The target was an AraC family transcriptional regulator from Enterobacteriaceae.

Target sequence: MSHQAIIQTLIEWIDEHIDQPLNIDVVAAKSGYSKWYLQRMFRAVMHQTLGDYIRQRRLLLAAEALRTTRRPIFDIAMDLGYVSQQTFSRVFRREFDRTPSDYRHNPSSMQATSY

Starting antibody Fv, numbered sequentially along each chain: VH: QVQLQQSDAELVKPGASVKISCKASGYIFAGSYMHWVKQKPEQGLEWIGYIIMVLDFVKYNEKFKGKATLTADKSSSTAYMQLNSLTSEDSAVYFCKMTPGDYWGQGTTLTVSS VL: DIVMTQSQKFMSTSLGNRVSVTCKASQNVDNNLAWFQQKPGQSPKTLIYSASNRASGVPDRFTGSGSGTDFTLTINNVQSEDLAEYFCQQNDNYPWTFGGGTKLEIK

Co-folded model of the target and the binder:
């Protein structure tokens, strides 16, 4: 089984458990590989740390939740592990150029000229 | 194995538009970004922008707003870049690149000939 | 925009030598710096990500160093297949920006 196939399986599991505490120890236990070997495989495939991946993934899931649900922004931020809504909003604005509230109401990007 | 296949080279006249495709095959990580990069003859590289296919969200380099339009078709795992109002300054090789990881398309050469 | 400067456009060396390619950022980018290799007629290939980490399949004779504004790619024991152009790129802030490139020639 290739390193890419192994990491693909782990990423699917990470996505299912993204709202829980996740670190290399937890992921290593799930995978059955040593922490050191898993971390090397992950970096080799993903070109970033597990922590950076989880942070990026949580941010994208927050954007999807803002678009597809009516859940309070506070609840979305807390469920994804942010220490405050203010911290979440700052990180979100840096990536998406707008606040979570603005994104929820205007999720479209400049993908079409007629928009 | 992720592979990015771009559409064939284009020879076009000034003022025209062109749409370059980038088809991803193999496993595509959830939340992948598709970036586009312009390389001019003699080695200038410029980042054009990205599209996040799962969100249909696009971020542009300000320099390319109005010139480039990024779209995607999730059902075919294909990203597109349309370039409008072409001039000789748009002649370049254009690459798609997927992140996370290091996956590049083979490049699409665009020649705008007057 | 963050300007990435590679002050040498050309470098020439002999097989087995050590060369250093430098890159300066116009502001602090922490370790958010990548090095790419592009051989003639090919797509770019990541050599180094996060300033100092080698990408998969990259020989250990390639090393990245530096942080903040000053970065160096060092190629030890230069091989004939290292004939290429080398670019730095920052991914600290949008837009992502590239250095102008350094072409390595082998005598």
């Amino acid at each position: 089984m290739s390193h890419q196939a192994i990491i693909q399986t782990l990423i699917e599991w990470i996505d299912e458990h993204i709202d829980q505490p996740l670190n290399i120890d937890v992921v290593a236990a799930k995978s059955g590989y040593s922490k050191w070997y898993l971390q090397r495989m992950f970096r080799a495939v993903m070109h970033q740390t597990l922590g950076d991946y989880i942070r990026q993934r949580r941010l994208l899931l927050a954007a999807e939740a803002l678009r597809t649900t009516r859940r309070p922004i506070f609840d979305i931020a807390m469920d994804l592990g942010y220490v405050s809504q203010q911290t979440f909003s700052r990180v979100f604005r840096r990536e998406f150029d707008r606040t979570p509230s603005d994104y929820r109401h205007n999720p479209s990007s400049m993908q079409a000229t007629s928009y | 194995q992720v592979q990015l296949q771009q559409s064939d080279a284009e020879l076009v006249k000034p003022g025209a538009s062109v749409k370059i495709s980038c088809k991803a095959s193999g496993y595509i990580f959830a939340g992948s970004y598709m970036h586009w990069v312009k390389q001019k003859p003699e080695q200038g590289l410029e980042w054009i922008g990205y599209i996040i296919m799962v969100l249909d969200f696009v971020k542009y380099n300000e320099k390319f707003k109005g010139k480039a339009t990024l779209t995607a078709d999730k059902s075919s795992s294909t990203a597109y870049m349309q370039l409008n109002s072409l001039t000789s300054e748009d002649s370049a090789v254009y690459f798609c690149k997927m992140t996370p990881g290091d996956y590049w398309g083979q490049g699409t050469t665009l020649t705008v000939s007057s | 925009d963050i300007v990435m400067t590679q002050s040498q456009k050309f470098m020439s060396t002999s097989l087995g030598n050590r060369v250093s390619v430098t890159c300066k950022a116009s502001q602090n980018v922490d370790n958010n710096l990548a090095w790419f290799q592009q051989k003639p007629g090919q797509s770019p290939k990541t050599l180094i990500y996060s300033a100092s980490n080698r990408a998969s399949g990259v020989p250990d004779r390639f090393t990245g160093s530096g942080s903040g504004t000053d970065f160096t790619l060092t190629i030890n024991n230069v091989q004939s297949e290292d004939l290429a152009e080398y670019f730095c790129q920052q991914n600290d802030n949008y837009p992502w920006t590239f250095g102008g490139g350094t072409k390595l020639e082998i005598k």

All structures and changes in binding were computed predictions, not measurements.

## Trial 1

Heavy-chain Y33W, D56E, P100L and D102V were together predicted to be very harmful relative to the starting design, the first parent sequence. Heavy-chain Y33 had hydrogen-bonded to target Q56 and E95, while heavy-chain P100 and D102 had rested against target M46 and H47, respectively. The variant could not be placed reliably, so loss of the tyrosine hydroxyl was only one possible cause.

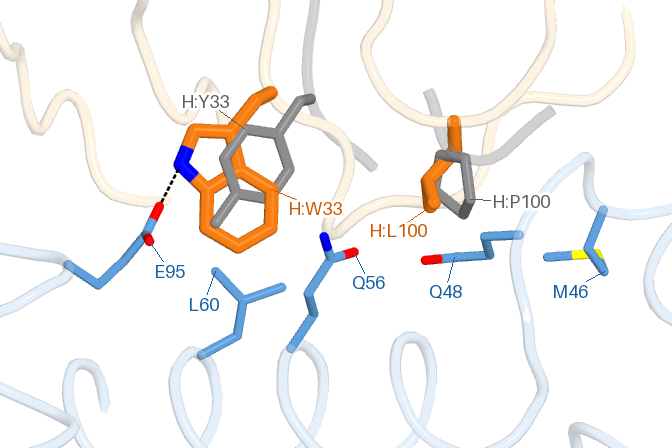
Heavy-chain Y33W and P100L, with old side chains in gray, new ones in orange and target M46, Q56, L60 and E95 in blue. Here and below, any dashes link polar atoms that lie close in one sampled model; the text counts only contacts that most of the models share.

## Trial 2

Combining heavy-chain A30T, L55G and D102N with light-chain Y94F was predicted to be severely harmful. In CDR-H2, heavy-chain L55 had sat among target L60, A63, E64 and F96. Glycine would leave this largely nonpolar patch uncovered, although no dependable complex emerged to support that explanation.

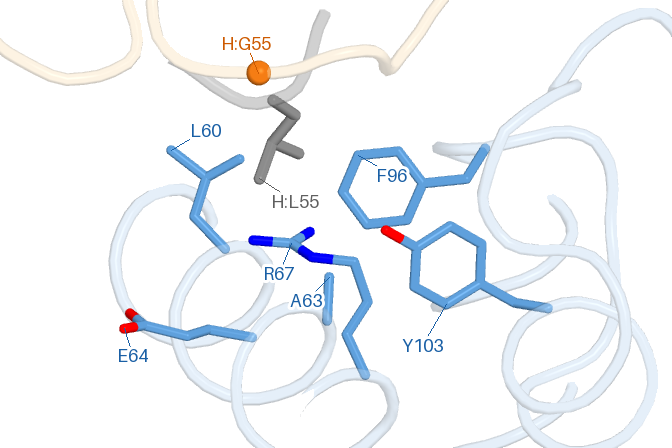
Heavy-chain L55G with target L60, A63, E64 and F96.

## Trial 3

Heavy-chain Y27F and A30F, both in CDR-H1, were predicted to be harmful. Heavy-chain F27 kept the tyrosine's contact with target Q8 and reached target I11 and E12. Heavy-chain F30 lay against target R57, which alanine had only grazed. The added contacts did not explain the decline.

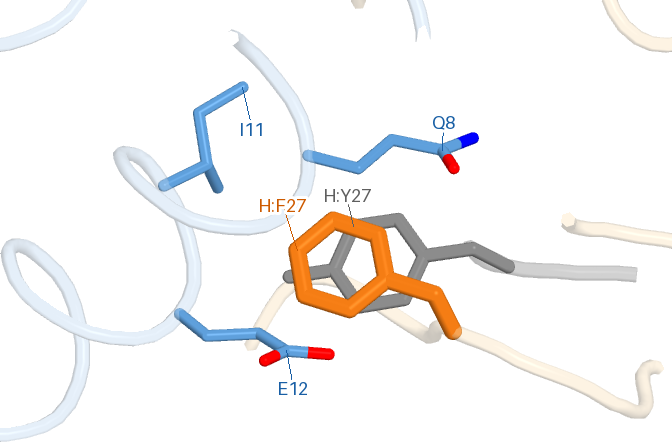
Heavy-chain Y27F with target Q8, I11 and E12.

## Trial 4

The heavy-chain swaps L55Y and F57W were predicted to be harmful. Of the leucine's contacts, tyrosine retained only target L60, while tryptophan left target F96 for L60, A63, M110 and Q111. The antibody shifted, gaining backbone hydrogen bonds to target M110 and A112 but losing the bond from heavy-chain Y50 to target E95. Together, the larger rings may have overfilled the site.

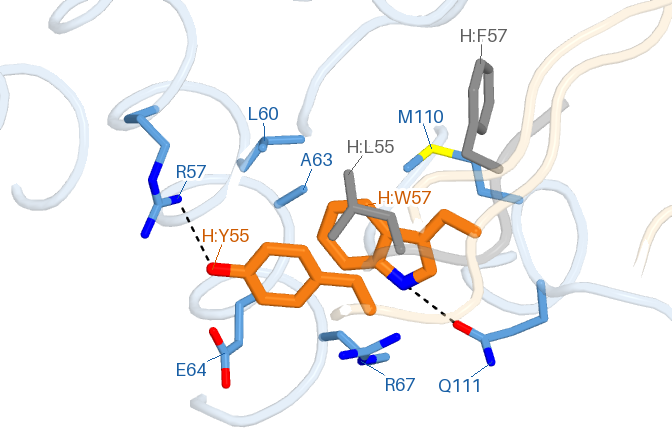
Heavy-chain L55Y and F57W with target L60, A63, M110 and Q111.

## Trial 5

Pairing heavy-chain F57H with P100V was predicted to be very harmful. The phenylalanine had contacted target F96, and the CDR-H3 proline had contacted target M46. No trustworthy binding mode remained. A more polar ring or a less constrained loop could have been responsible.

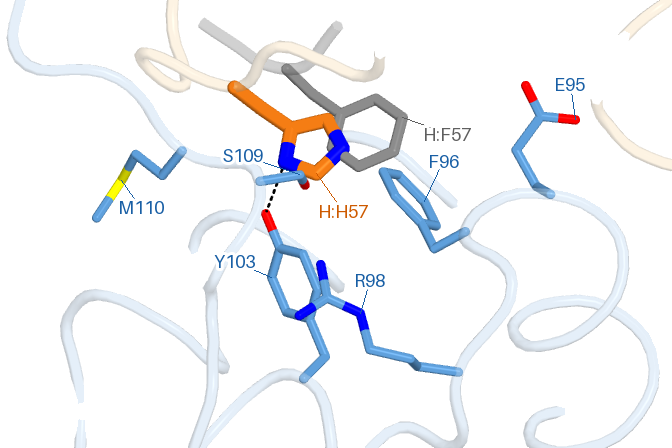
Heavy-chain F57H with target E95, F96 and Y103.

## Trial 6

Heavy-chain Y27K, F57Y and D102G, with light-chain A55Q, were predicted to be strongly harmful. The lysine added a salt bridge to target E12, the tyrosine a hydrogen bond to the target F96 backbone, and the glutamine one to target H47. The glycine largely let go of that histidine.

Elsewhere, hydrogen bonds disappeared from heavy-chain Y33, Y50 and G101 to target Q56, E95 and M46, respectively. These losses at unchanged residues may have outweighed the local gains.

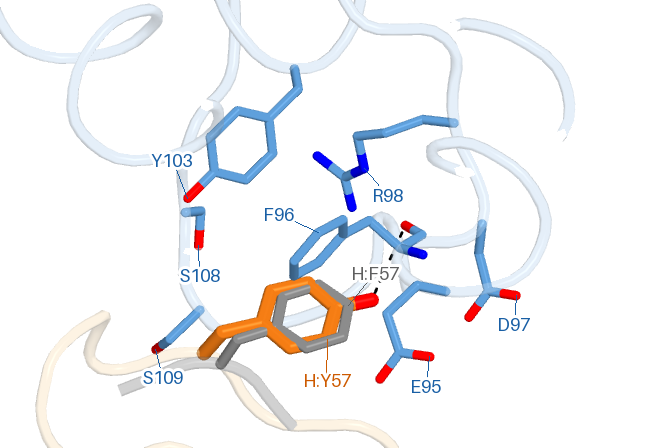
Heavy-chain F57Y with target E95, F96 and Y103.

## Trial 7

Together, heavy-chain Y33F and F57G were predicted to be very harmful. The first swap removed the hydroxyl available for bonding to target Q56 and E95, and the second removed the ring that met target F96. The variant's placement was uncertain, and either loss could have mattered.

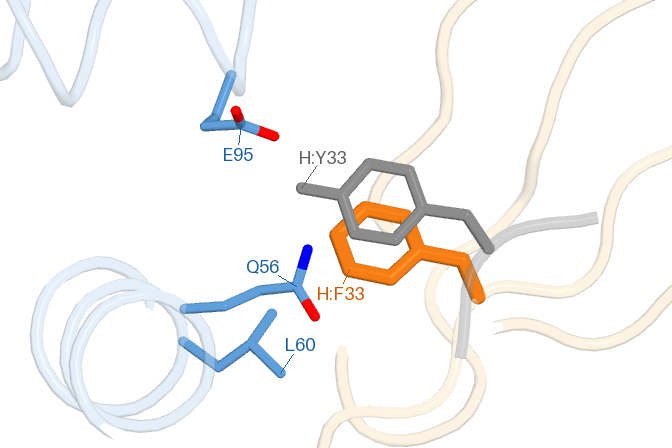
Heavy-chain Y33F with target Q56, L60 and E95.

## Trial 8

The set of heavy-chain F29N, P100G and G101N plus light-chain Y94H was predicted to be severely harmful. Heavy-chain F29 had lain against target Q8, I11 and M46. That methionine had also touched heavy-chain P100 and shared a backbone hydrogen bond with heavy-chain G101. No reliable complex was obtained, perhaps because its partners all changed at once.

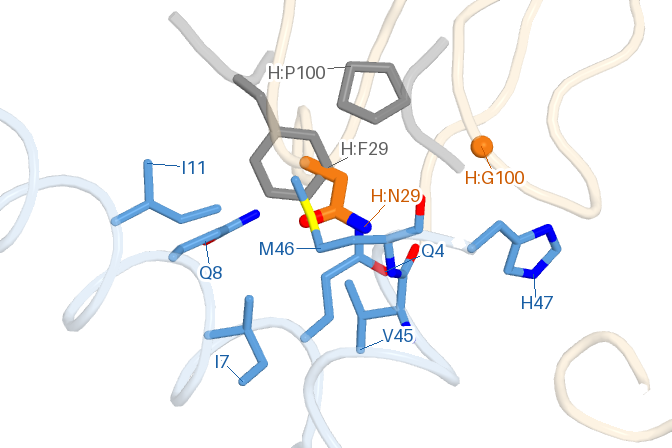
Heavy-chain F29N and P100G, overlaid on the parent's pose, with target Q8, I11 and M46.

## Trial 9

Light-chain Y49N and N93E were predicted to be helpful, and both entered the parent sequence. At framework position 49, asparagine preserved the tyrosine's contact with target H47 and added a hydrogen bond to the target R43 backbone. Light-chain position 93 made no persistent contact before or after. The short amide offered the likelier explanation, though neither swap was tested alone.

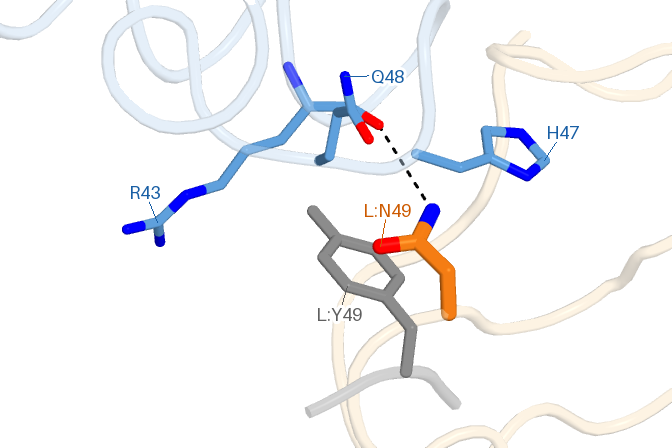
Light-chain Y49N with target R43, H47 and Q48.

## Trial 10

Against the new parent sequence, heavy-chain Y27L, Y33V, V54Y and G101A were predicted to be very harmful. Valine could not reproduce the side-chain hydrogen bonds from heavy-chain Y33 to target Q56 and E95. Alanine might also have disturbed the backbone bond from heavy-chain G101 to target M46. Without a credible structure, the cause stayed unresolved.

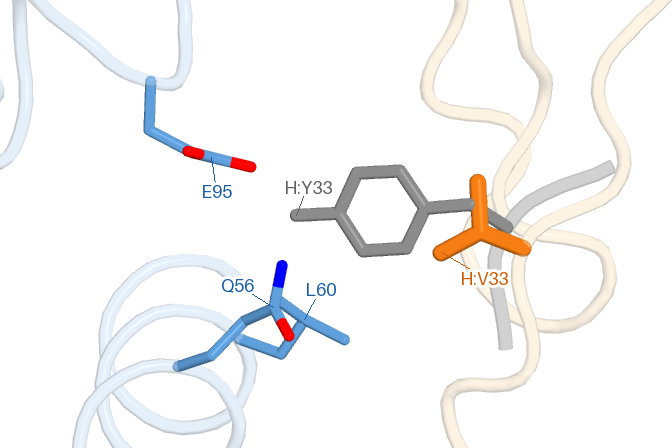
Heavy-chain Y33V, overlaid on the parent's pose, with target Q56, L60 and E95.

## Trial 11

Heavy-chain G31A, I52L, K59L and Y103D were predicted to be strongly harmful. Heavy-chain L59 still touched target D97 but could not form the lysine's salt bridge. Heavy-chain position 52 exchanged target L60 for F96, and the new aspartate lost the tyrosine's hydrogen bond to target Q4. The antibody moved and shed CDR-H1 contacts with target Q8, I11 and E12, suggesting a cost that spread beyond the swapped residues.

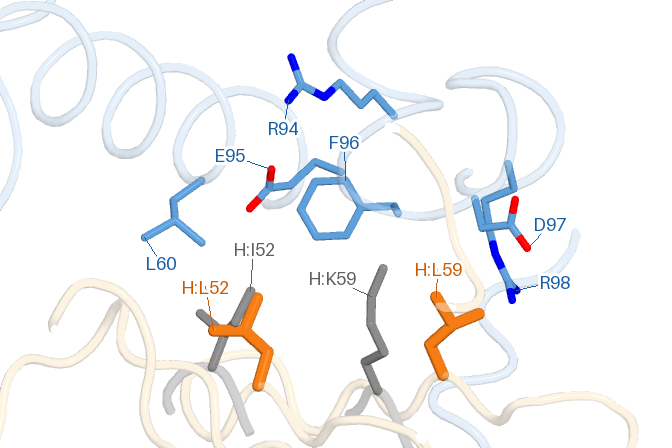
Heavy-chain K59L and I52L with target L60, F96 and D97.

## Trial 12

Introducing heavy-chain G31Q and D56E with light-chain A55L and S56N was predicted to be very harmful. The glutamine settled against target R57 and L60, and the leucine against target H47. However, light-chain positions 56 and 49 lost their hydrogen bonds to the backbones of target A44 and R43, and light-chain T46 parted from target H47. The bulkier residues may have unseated the light chain.

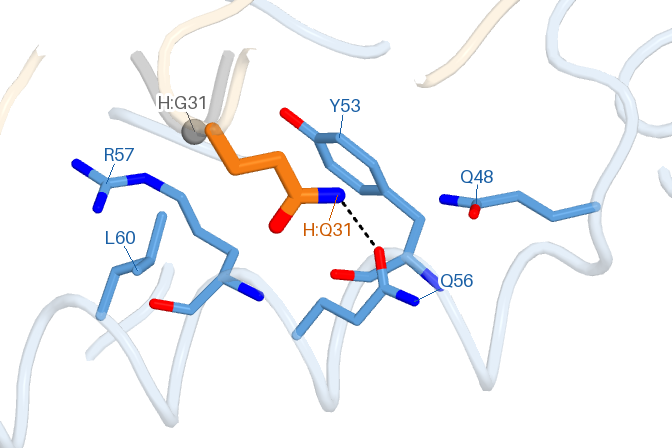
Heavy-chain G31Q with target Q56, R57 and L60.

## Trial 13

Heavy-chain Y27R, I51L and V58K, with light-chain N32K, were predicted to be helpful and were all carried forward. Where tyrosine had simply leaned on target Q8 and E12, arginine formed a salt bridge with E12 and hydrogen-bonded to target T9 and, through its own backbone, Q8. The other swapped residues made little or no contact.

Charge pairing plausibly contributed, but lysine had formed a similar bridge in trial 6 without rescuing that combination.

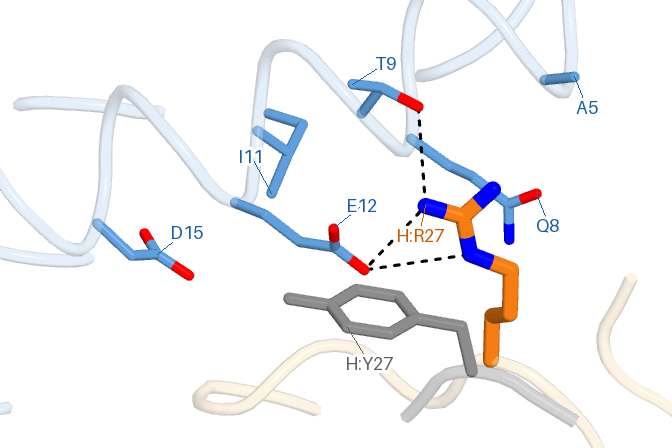
Heavy-chain Y27R with target Q8, T9 and E12.

## Trial 14

The combination of heavy-chain A30T, L51H, F57I and K58V was predicted to be helpful, giving a new parent sequence. The backbone of heavy-chain T30 bonded to target R57. Heavy-chain I57 kept the contact with target F96 and exchanged target S108 for Y103. The restored valine met target S109, while the histidine made no lasting contact.

Nearby, heavy-chain D56 gained hydrogen bonds to target S109, as did the heavy-chain L55 backbone to target Y103, although that leucine left target F96. Heavy-chain Y50 now bonded to the backbone of target E95 instead of its side chain. The smaller isoleucine may have let CDR-H2 settle more favorably, but its effect was not isolated.

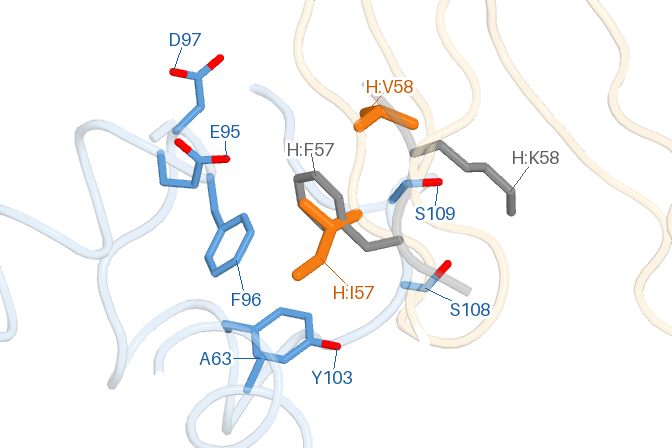
Heavy-chain F57I and K58V with target F96, Y103, S108 and S109.

## Trial 15

Heavy-chain F29V and T30Y were predicted to be severely harmful. Valine may have been too short to span target I11 and M46 as phenylalanine had. Tyrosine placed a ring where threonine had adjoined target R57, echoing heavy-chain A30F in trial 3. The modelled complex was too uncertain to separate these possibilities.

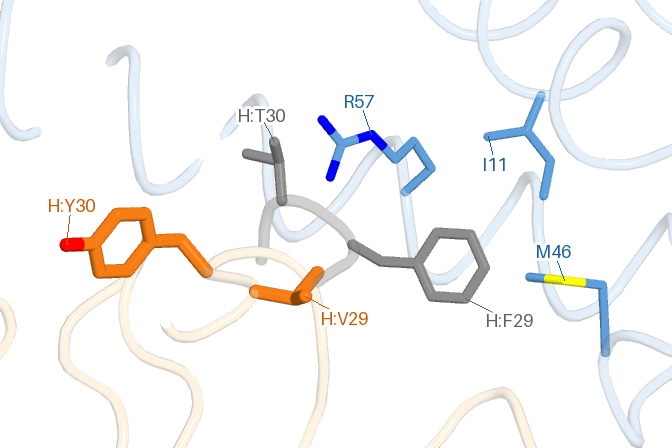
Heavy-chain F29V and T30Y, overlaid on the parent's pose, with target I11, M46 and R57.

## Trial 16

The heavy-chain reversion R27Y, made with heavy-chain I52N, was predicted to be very harmful. It removed the charge that paired with target E12, while asparagine put a polar amide where isoleucine had met target L60 and F96. No convincing placement was found. Since earlier parents had accommodated the tyrosine, the lost hydrophobic contact seemed the stronger suspect.

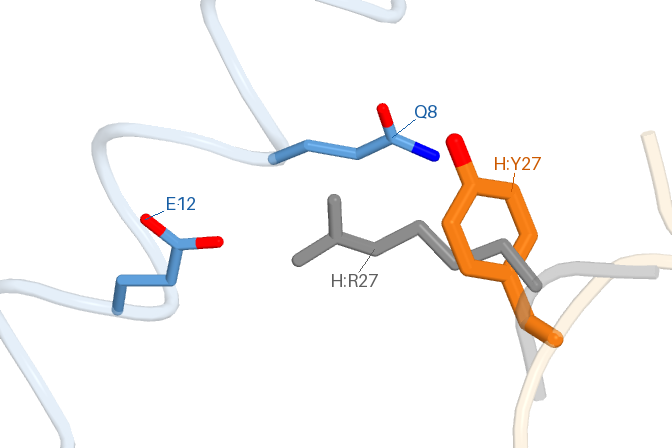
Heavy-chain R27Y, overlaid on the parent's pose, with target Q8 and E12.

## Trial 17

Jointly, heavy-chain Y50R and I52L were predicted to be strongly harmful. The tyrosine had bonded to the target E95 backbone, and the isoleucine had fitted against target L60 and F96. Although arginine could in principle pair with glutamate and leucine remained nonpolar, no well-defined complex resulted. Side-chain shape may therefore have mattered here.

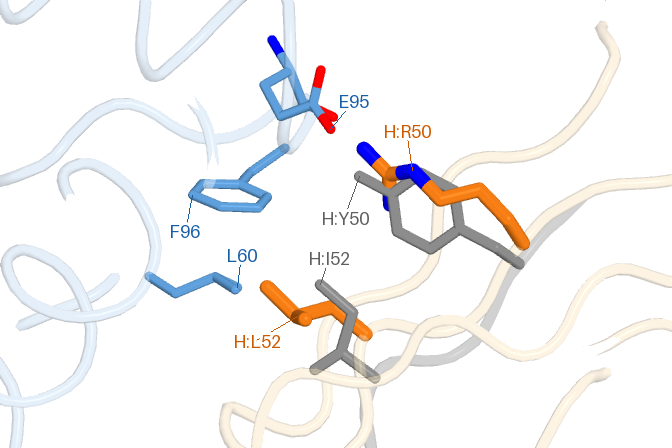
Heavy-chain Y50R and I52L, overlaid on the parent's pose, with target L60, E95 and F96.

## Trial 18

Heavy-chain Y33F, L55I and I57F, with light-chain K32E, were predicted to be very harmful. In the heavy chain, position 33 lost its hydrogen bond to target E95, position 55 its backbone bonds to target R67 and Y103, and position 57 its contact with target Y103. In this parent, light-chain K32 had formed a salt bridge with target D52, which glutamate lost and would be expected to repel. Any of these losses could have contributed.

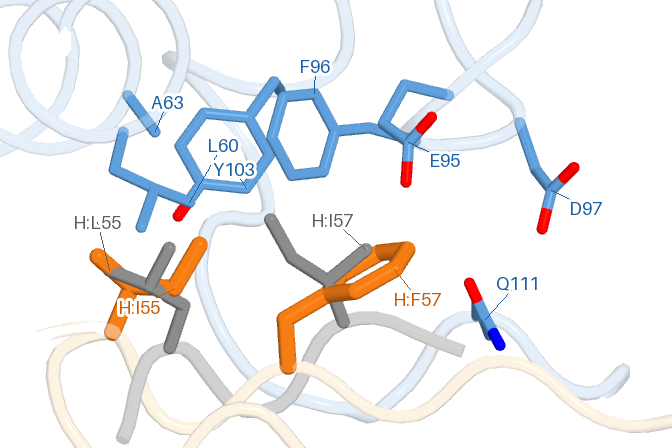
Heavy-chain L55I and I57F with target L60, A63, F96 and Y103.

## Final design and target preferences

The best design came from trial 14 and was predicted to bind far better than the start. It carried heavy-chain Y27R, A30T, I51H and F57I and light-chain N32K, Y49N and N93E.

Final sequence: VH: QVQLQQSDAELVKPGASVKISCKASGRIFTGSYMHWVKQKPEQGLEWIGYHIMVLDIVKYNEKFKGKATLTADKSSSTAYMQLNSLTSEDSAVYFCKMTPGDYWGQGTTLTVSS VL: DIVMTQSQKFMSTSLGNRVSVTCKASQNVDNKLAWFQQKPGQSPKTLINSASNRASGVPDRFTGSGSGTDFTLTINNVQSEDLAEYFCQQNDEYPWTFGGGTKLEIK

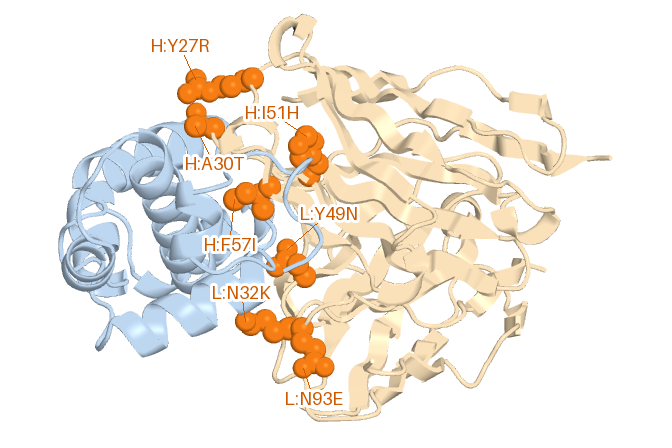
The whole final complex, with the target in pale blue, the antibody in pale orange and side chains that differ from the start as orange spheres.

Because swaps were always grouped, preferences at single positions remained inferences. The predictions favored medium-sized aliphatic residues, heavy-chain I52, L55 and I57, over target L60, A63, F96 and Y103. Around target M46, they favored keeping the ring of heavy-chain F29 and the loop residues P100 and G101.

The preferred polar contacts paired heavy-chain R27, heavy-chain K59 and light-chain K32 with acidic target E12, D97 and D52, respectively. Hydrogen bonds ran from heavy-chain Y33 and Y50 to target E95, from heavy-chain D56 to target S109, and from small, polar light-chain N49 and S56 to the target R43 and A44 backbones.

The predictions disfavored combinations that replaced heavy-chain Y33, put aromatic rings at heavy-chain positions 30 or 55, or stripped the nonpolar CDR-H2 side chains. Added contacts were generally poor compensation for disrupting the established hydrogen-bond network.